Designing a minibinder against a DUF4286 domain-containing protein

The target was a DUF4286 domain-containing protein from unclassified Xanthomonadaceae, possibly a single domain of it. Its binding site spanned a helix and the exposed edge of a neighbouring strand.

Target sequence: MVFYEVNLRIDADIATEYRLWLAEHIQEMLSVPGFVDAEVLEVIDPAAPADRVQLSVRYRVHGMAALQDYFEHRAAKMREAGMARFGGRFQAERRILQSTPLT

Starting binder, 89 residues: MKILDIEIVAFPYYLDGRKFYFTVEKIRVLKDDGTTEVRWHFKKFDNKKEMLEYVKELEKENPLKIVYSENGFKGYSIDFFTFKFIKLQ

In silico complex, binder last:
């Protein structure tokens, strides 16, 4: 298993609309081969500025092959969908995590 | 950390002529420092039986508030982050 983590900073005045879209987007992401589930948390420390909402989305993916296939064939379209709807009223930072035997 | 409650919806999802089964859980957690945290868990299942078994197992272990439809939400939409139903009109 690998984890694909998307850390979002979202303008507060669109946060309700963004969350409705995000729920649909996550369902679409989980329909991608090798995507298993997703966890969403709101970041509460450090506290978001009053005009921002910060969310962390962590996708569990079967392996790097499935994630690389997503990046190669689907990621651009998925990322473009958010940009088209919200016009850069959000920022996303992404990282890939792996379980370690030491945990 | 202690789970205070779970609200869950369980439903079919259709994409590109394929049928998936999903749960969305809203999980309220009491942290060790006395504050609460909310997290959401979206999970895909290959079939309805596995989805329903997951819900049953979750209900055994947790103070579960179930809000779900096996056949989708006729006439309603749900905000998966607040678990409020919105009538489609």
């Amino acid at each position: 298993m690998v984890f694909y983590e998307v850390n979002l900073r979202i303008d507060a005045d669109i946060a309700t609309e963004y969350r409705l879209w995000l729920a649909e987007h996550i369902q679409e992401m989980l329909s991608v081969p090798g995507f298993v589930d997703a966890e969403v948390l709101e970041v509460i420390d450090p506290a978001a500025p009053a005009d921002r909402v910060q969310l962390s989305v962590r996708y569990r993916v079967h392996g790097m092959a499935a994630l690389q296939d997503y990046f190669e064939h689907r990621a651009a379209k998925m990322r473009e969908a958010g940009m088209a709807r919200f016009g850069g009223r959000f920022q996303a930072e992404r990282r890939i995590l792996q379980s370690t035997p030491l945990t | 950390m202690k789970i205070l409650d779970i609200e869950i919806v369980a439903f079919p999802y259709y994409l590109d002529g394929r049928k998936f089964y999903f749960t969305v859980e809203k999980i309220r957690v009491l942290k060790d420092d006395g504050t609460t945290e909310v997290r959401w868990h979206f999970k895909k299942f290959d079939n309805k039986k596995e989805m329903l078994e997951y819900v049953k197992e979750l209900e055994k272990e947790n103070p579960l508030k179930i809000v779900y439809s096996e056949n989708g939400f006729k006439g309603y939409s749900i905000d998966f982050f607040t678990f409020k139903f919105i009538k489609l009109q």

All structures and binding outcomes here came from computation, with no experiments behind them.

The starting binder's third strand paired with the target's backbone at Ala38 and Val40, while side chains from other strands and a loop met the helix. Each variant made two edits to the incumbent, the best binder so far, and was compared with it.

Should the binder carry phenylalanine 11 to leucine and lysine 44 to methionine, its affinity was predicted to fall steeply. Phe11 had rested on the target's Gln27, and Lys44 had hydrogen-bonded to the target's backbone at Leu30 and Phe35. The variant could not be placed reliably. Methionine lacks lysine's amino group, so losing those bonds was a plausible cause.

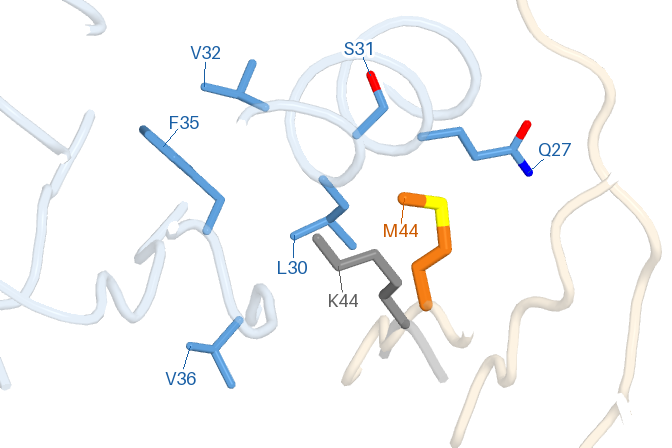
Lysine 44 to methionine near the target's Leu30 and Phe35, with the old side chain gray, the new one orange and target residues blue. Throughout, dashed lines are the polar contacts of just the one model drawn; the description keeps to bonds found in a majority of the models.

Introduced together, phenylalanine 11 to histidine and phenylalanine 20 to tyrosine were about neutral for predicted binding. His11 traded packing on the target's Gln27 for a hydrogen bond, and Tyr20 still lay against the target's Ser31. Binder Arg39 lost its salt bridge to the target's Glu39. Both positions apparently tolerated a more polar ring, but the starting design remained the incumbent.

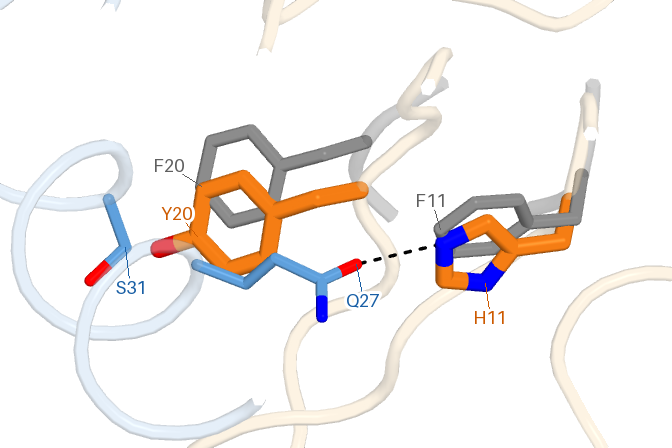
Phenylalanine 11 to histidine and phenylalanine 20 to tyrosine beside the target's Gln27 and Ser31.

Lysine 31 to leucine with phenylalanine 42 to methionine seemed to diminish modelled affinity greatly, leaving no dependable pose. Lys31, on the second strand, had only grazed the target. Phe42, on the third, had packed against the target's Ala23, Ile26 and Val40, so replacing its rigid ring with a flexible chain was the likelier cause.

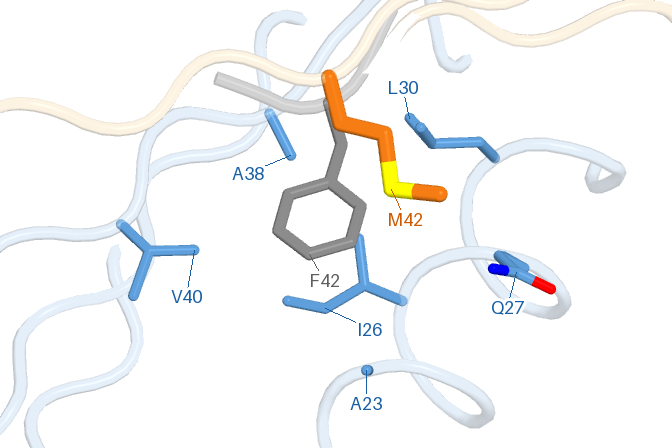
Phenylalanine 42 to methionine beside the target's Ala23, Ile26 and Val40.

Should arginine 18 to glycine and phenylalanine 42 to lysine be adopted, the target was expected to be held far more weakly. No trustworthy complex emerged. Arg18 had made no lasting contact, whereas Lys42 would bring a charge into a hydrophobic patch. Glycine might also have loosened the second strand.

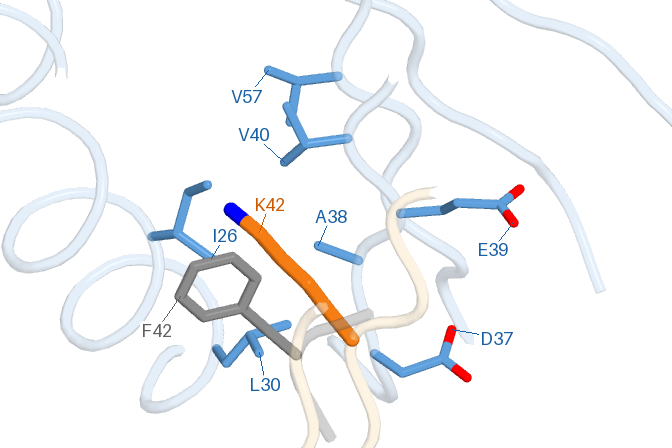
Phenylalanine 42 to lysine, laid onto the earlier design's pose, near the target's Ile26, Ala38 and Val40.

Tyrosine 13 to arginine and arginine 28 to phenylalanine in the binder strengthened predicted binding. On the first strand, Tyr13 had simply packed on the target's Gln27. Arg13 kept that contact, added a hydrogen bond to it and formed a salt bridge with the target's Glu24. Binder Leu15 also reached the target's Ser31, while position 28 stayed off the interface. A long, positive side chain probably suited this acidic stretch of helix, though it was not tested alone. This variant became the incumbent.

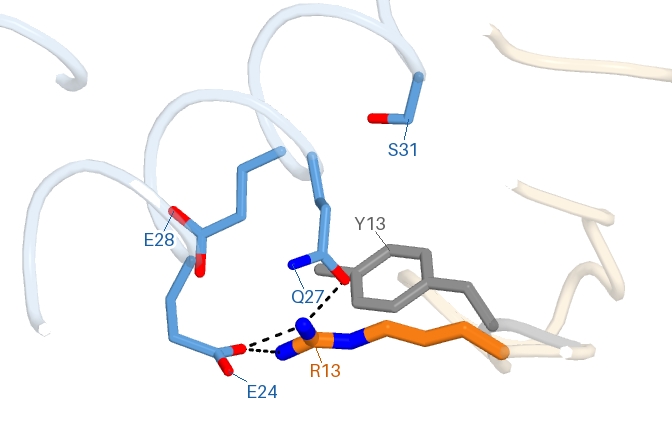
Tyrosine 13 to arginine beside the target's Glu24, Gln27 and Glu28.

With phenylalanine 22 to serine and phenylalanine 42 to methionine, the binder's affinity was predicted to drop sharply, and its placement became uncertain. Phe22, on the second strand, had covered the target's Gln27 and Leu30, a surface that serine was probably too small to fill. Two interface rings went at once, so the blame could not be divided.

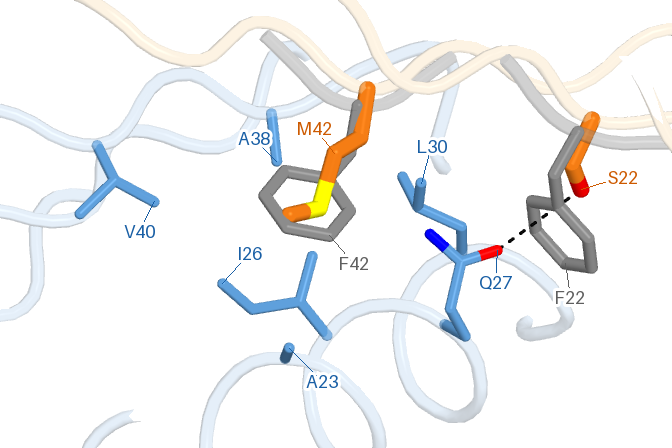
Phenylalanine 22 to serine and phenylalanine 42 to methionine near the target's Ile26, Gln27 and Leu30.

Introduced into the incumbent, phenylalanine 42 to tryptophan and lysine 43 to glutamate were a major setback for computed binding. No reliable pose was found. Lys43 had lain against the target's Asp37, where glutamate would set like charges together, and tryptophan may have fitted poorly into phenylalanine's space.

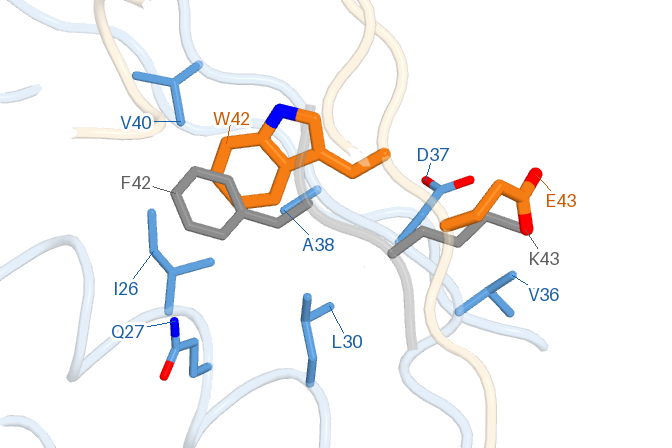
Phenylalanine 42 to tryptophan and lysine 43 to glutamate near the target's Ile26, Asp37 and Val40.

Leucine 15 to isoleucine with tryptophan 40 to histidine seemed to enhance predicted affinity. Ile15 kept its contact with the target's Ser31 but dropped the one with Glu28. His40 preserved the backbone hydrogen bond to the target's Val40 without tryptophan's packing there. These contacts did not explain the gain, although they suggested that the large ring was dispensable. Both edits joined the incumbent.

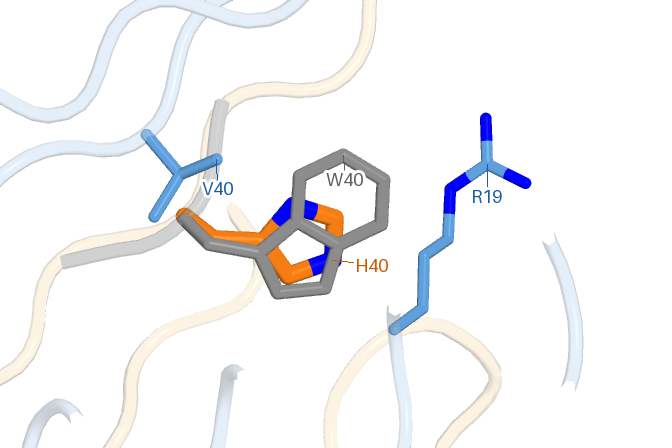
Tryptophan 40 to histidine near the target's Arg19 and Val40.

Should phenylalanine 42 to histidine and phenylalanine 81 to histidine be adopted, the modelled hold on the target would be much weaker. His42 kept the backbone pairing and hydrogen-bonded to the target's Gln27, but no longer packed on the target's Val40. In the loop, Phe81 had touched the target's Arg19, Ala23 and Val40, whereas His81 made no stable contact. The new hydrogen bond apparently could not repay the lost hydrophobic packing.

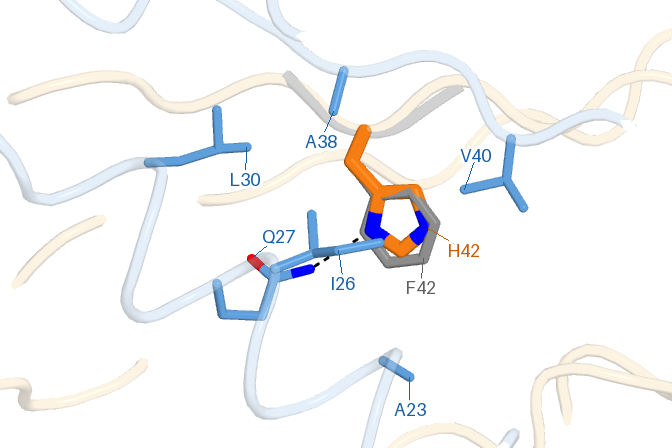
Phenylalanine 42 to histidine beside the target's Ala23, Gln27 and Val40.

Phenylalanine 22 to threonine and phenylalanine 42 to isoleucine in the binder greatly weakened predicted binding, leaving the pose unresolved. Both side chains favor strands, but they branch close to the backbone and probably could not reach across the target's helix as the rings had.

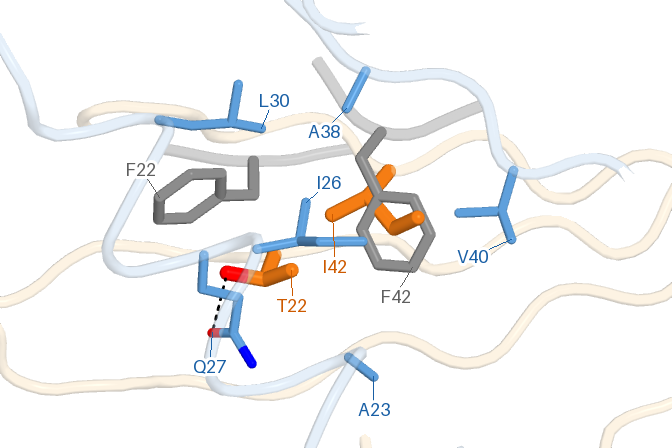
Phenylalanine 22 to threonine and phenylalanine 42 to isoleucine near the target's Ile26, Leu30 and Val40.

Should the binder carry phenylalanine 20 to threonine and phenylalanine 42 to tryptophan, its affinity was expected to fall a long way. Thr20 lost touch with the target's Ser31. Trp42 packed on the target's Ala23, Ile26, Gln27 and Ala38 but left Val40, and binder Lys44 lost a backbone hydrogen bond to the target's Val36. The bulkier ring may have disturbed the strand pairing.

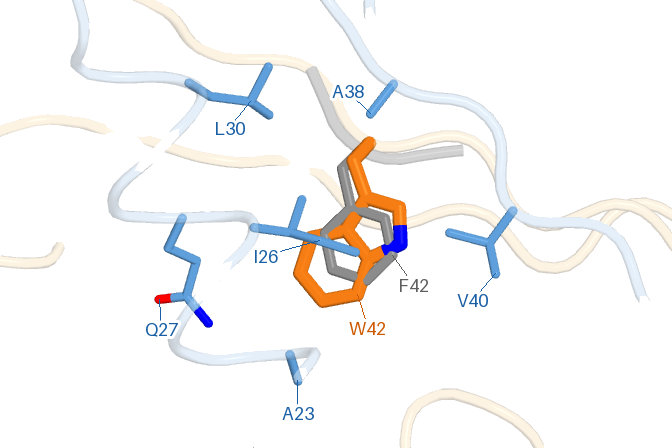
Phenylalanine 42 to tryptophan among the target's Ala23, Ile26, Gln27 and Ala38.

Introduced as a pair, phenylalanine 42 to leucine and phenylalanine 81 to glutamine were a setback for predicted binding. Leu42 kept the backbone bond and its packing on the target's Ile26, but missed the target's Ala23 and Val40. Gln81 made no persistent contact. The loss was milder than with histidine at both positions, perhaps because leucine kept position 42 hydrophobic.

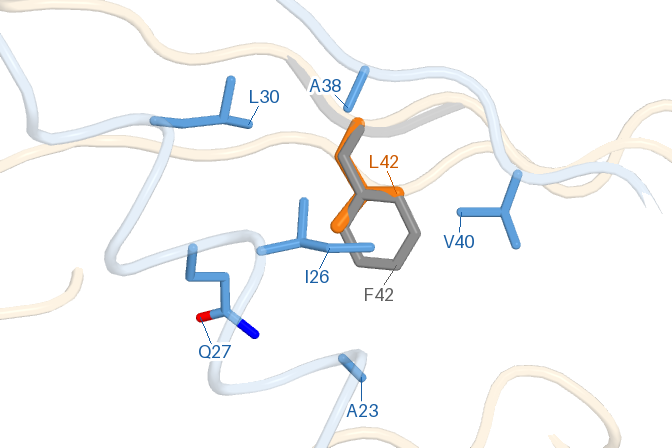
Phenylalanine 42 to leucine beside the target's Ala23, Ile26 and Val40.

Phenylalanine 11 to methionine with phenylalanine 81 to isoleucine seemed to leave modelled affinity roughly intact. Met11 only brushed the target's Gln27, and Ile81 retained just the target's Arg19. Elsewhere, binder Ser77 gained a hydrogen bond to the target's Leu20 backbone, while binder His41 lost one to the target's Asp37. Neither ring appeared essential, and the incumbent stood.

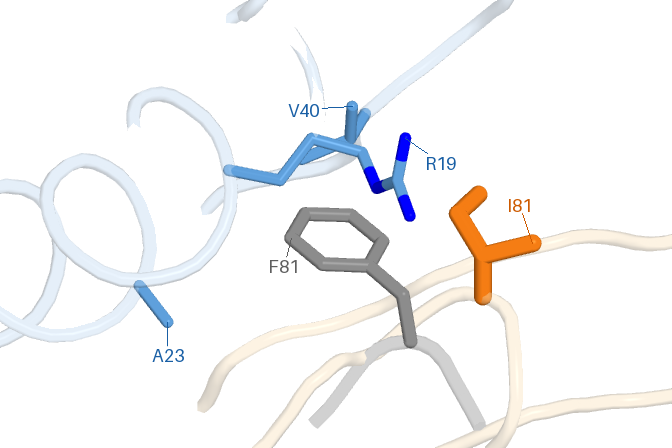
Phenylalanine 81 to isoleucine near the target's Arg19, Ala23 and Val40.

Should phenylalanine 11 to tyrosine and arginine 13 to histidine be adopted, the target was predicted to be held more weakly. Tyr11 added a hydrogen bond to the target's Gln27, but His13 lost its own and had only a hydrogen bond to the target's Glu24 in place of the salt bridge. Binder Lys44 again lost its backbone bond to the target's Val36. The result fitted a preference for positive charge at position 13.

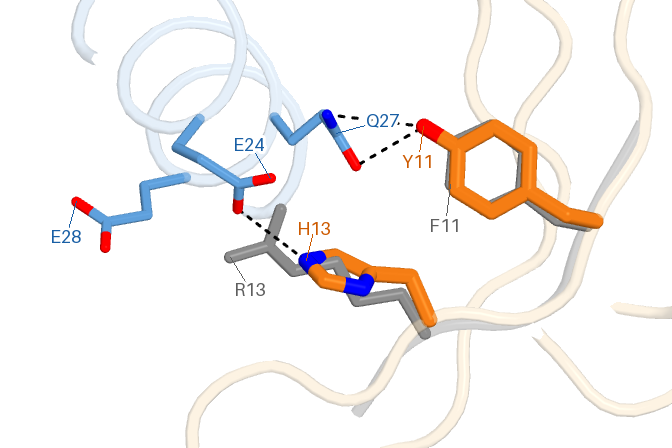
Phenylalanine 11 to tyrosine and arginine 13 to histidine beside the target's Glu24, Gln27 and Glu28.

Glutamate 37 to leucine and isoleucine 66 to valine in the binder strengthened computed binding. Neither position, on the third and fourth strands, touched the target steadily before or after. Elsewhere, binder Arg39 formed a salt bridge with the target's Glu39, and binder Arg13 and Ser77 hydrogen-bonded to the target's backbone at Glu24 and Leu20, respectively. Some packing was lost, including binder Phe22 on the target's Leu30. The benefit was presumably indirect, and both edits were carried forward.

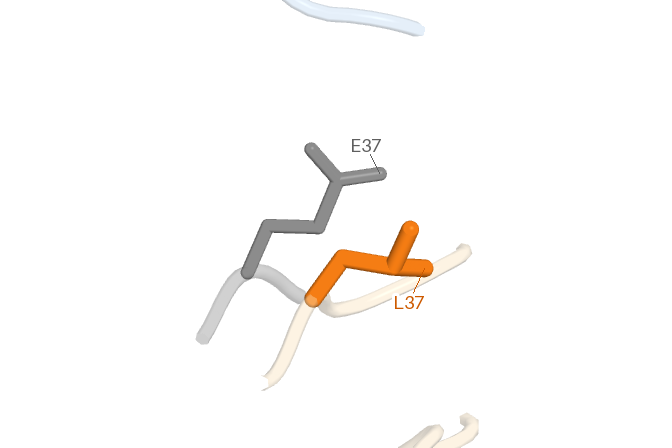
Glutamate 37 to leucine, with no target residue close enough to be drawn.

With lysine 44 to arginine and phenylalanine 80 to lysine, the binder's affinity was predicted to fall heavily. Arg44 reproduced lysine's hydrogen bonds to the target's backbone at Leu30 and Phe35. In the loop, however, Phe80 had nestled among the target's Arg19, Leu22, Ala23 and Val40, and Lys80 held none of them. Binder Ser77 also lost its contacts with the target's Leu20 and Glu24. The missing ring was the likelier cause.

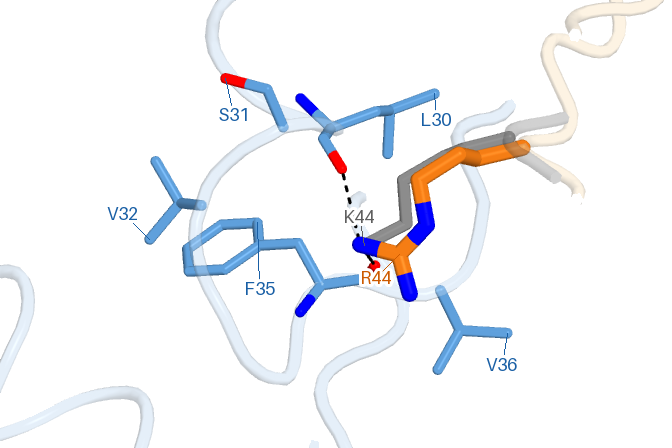
Lysine 44 to arginine near the target's Leu30 and Phe35.

Introduced into this binder, arginine 39 to tyrosine and isoleucine 86 to leucine set predicted binding back. Tyr39 packed on the target's Leu41 but gave up the salt bridge to the target's Glu39. On the sixth strand, Leu86 lost isoleucine's contact with the target's Leu20, and binder Ser77 came away too. Since that salt bridge had been lost earlier at little apparent cost, the loosening around the target's Leu20 may have mattered more.

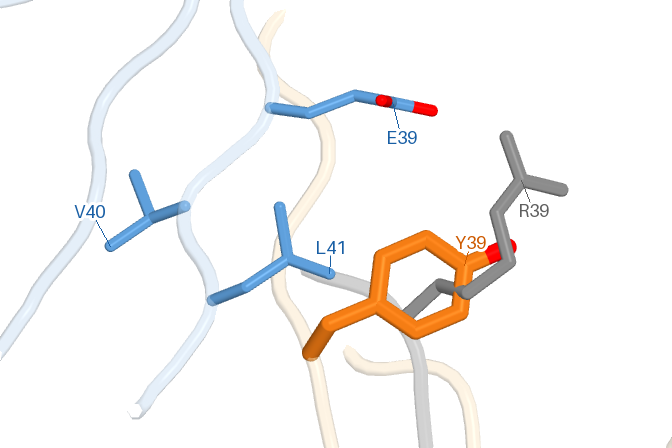
Arginine 39 to tyrosine beside the target's Glu39, Val40 and Leu41.

Phenylalanine 42 to methionine with lysine 44 to methionine seemed to diminish predicted affinity severely. Met42 touched the target's Ile26 and Leu30 but not Ala23 or Val40. Met44 still packed on the target's Leu30 without either of lysine's hydrogen bonds to the backbone. Binder Asp79 also lost a salt bridge to the target's Arg19. Hydrophobicity alone appeared insufficient for this pair of positions.

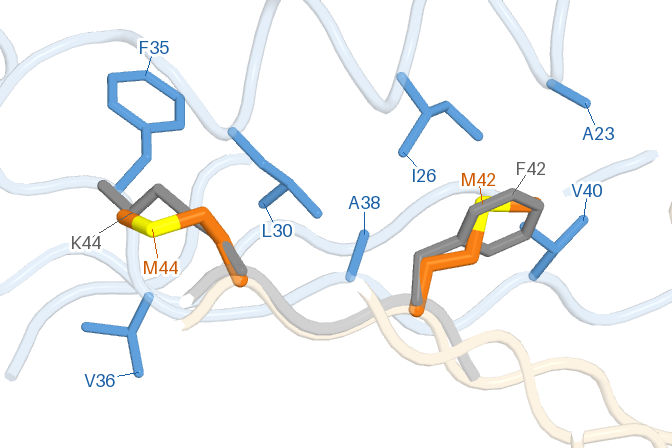
Phenylalanine 42 to methionine and lysine 44 to methionine near the target's Ile26, Leu30 and Phe35.

The best design overall carried tyrosine 13 to arginine, leucine 15 to isoleucine, arginine 28 to phenylalanine, glutamate 37 to leucine, tryptophan 40 to histidine and isoleucine 66 to valine. Its predicted binding was far better than at the start, and its interface was modelled with confidence.

Final binder: MKILDIEIVAFPRYIDGRKFYFTVEKIFVLKDDGTTLVRHHFKKFDNKKEMLEYVKELEKENPLKVVYSENGFKGYSIDFFTFKFIKLQ

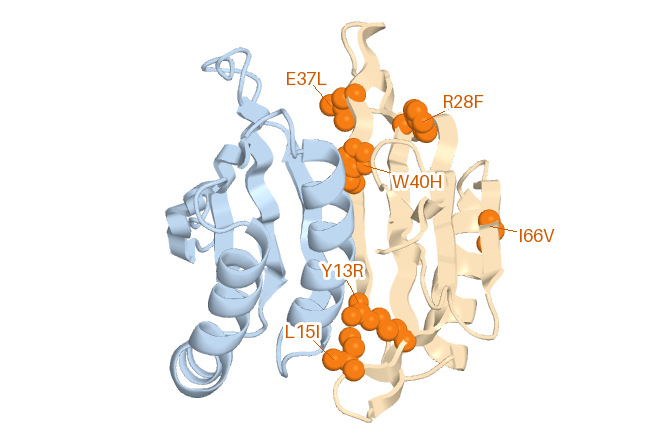
The whole final complex, with the target pale blue, the binder pale orange and side chains that differ from the start as orange spheres.

The predictions favored a binder strand paired with the target's backbone at Ala38 and Val40, carrying phenylalanine at position 42 against the target's Ala23, Ile26 and Val40. Every variant that replaced this ring fared worse, although each also carried another edit. They also favored binder Phe80 on the same patch, a positive hydrogen-bond donor at binder position 44 for the target's backbone at Leu30 and Phe35, and binder Arg13 facing the target's Glu24, Gln27 and Glu28.

More tentatively, they favored rings at binder positions 20 and 22, a hydrophobic residue at 81, and keeping binder Ser77 and Ile86 against the target's Leu20. Binder positions 11 and 40 appeared more forgiving. The changes they discouraged were charged or polar side chains on the hydrophobic patch, a larger or non-aromatic residue at binder position 42, methionine at 44, and an acid facing the target's Asp37.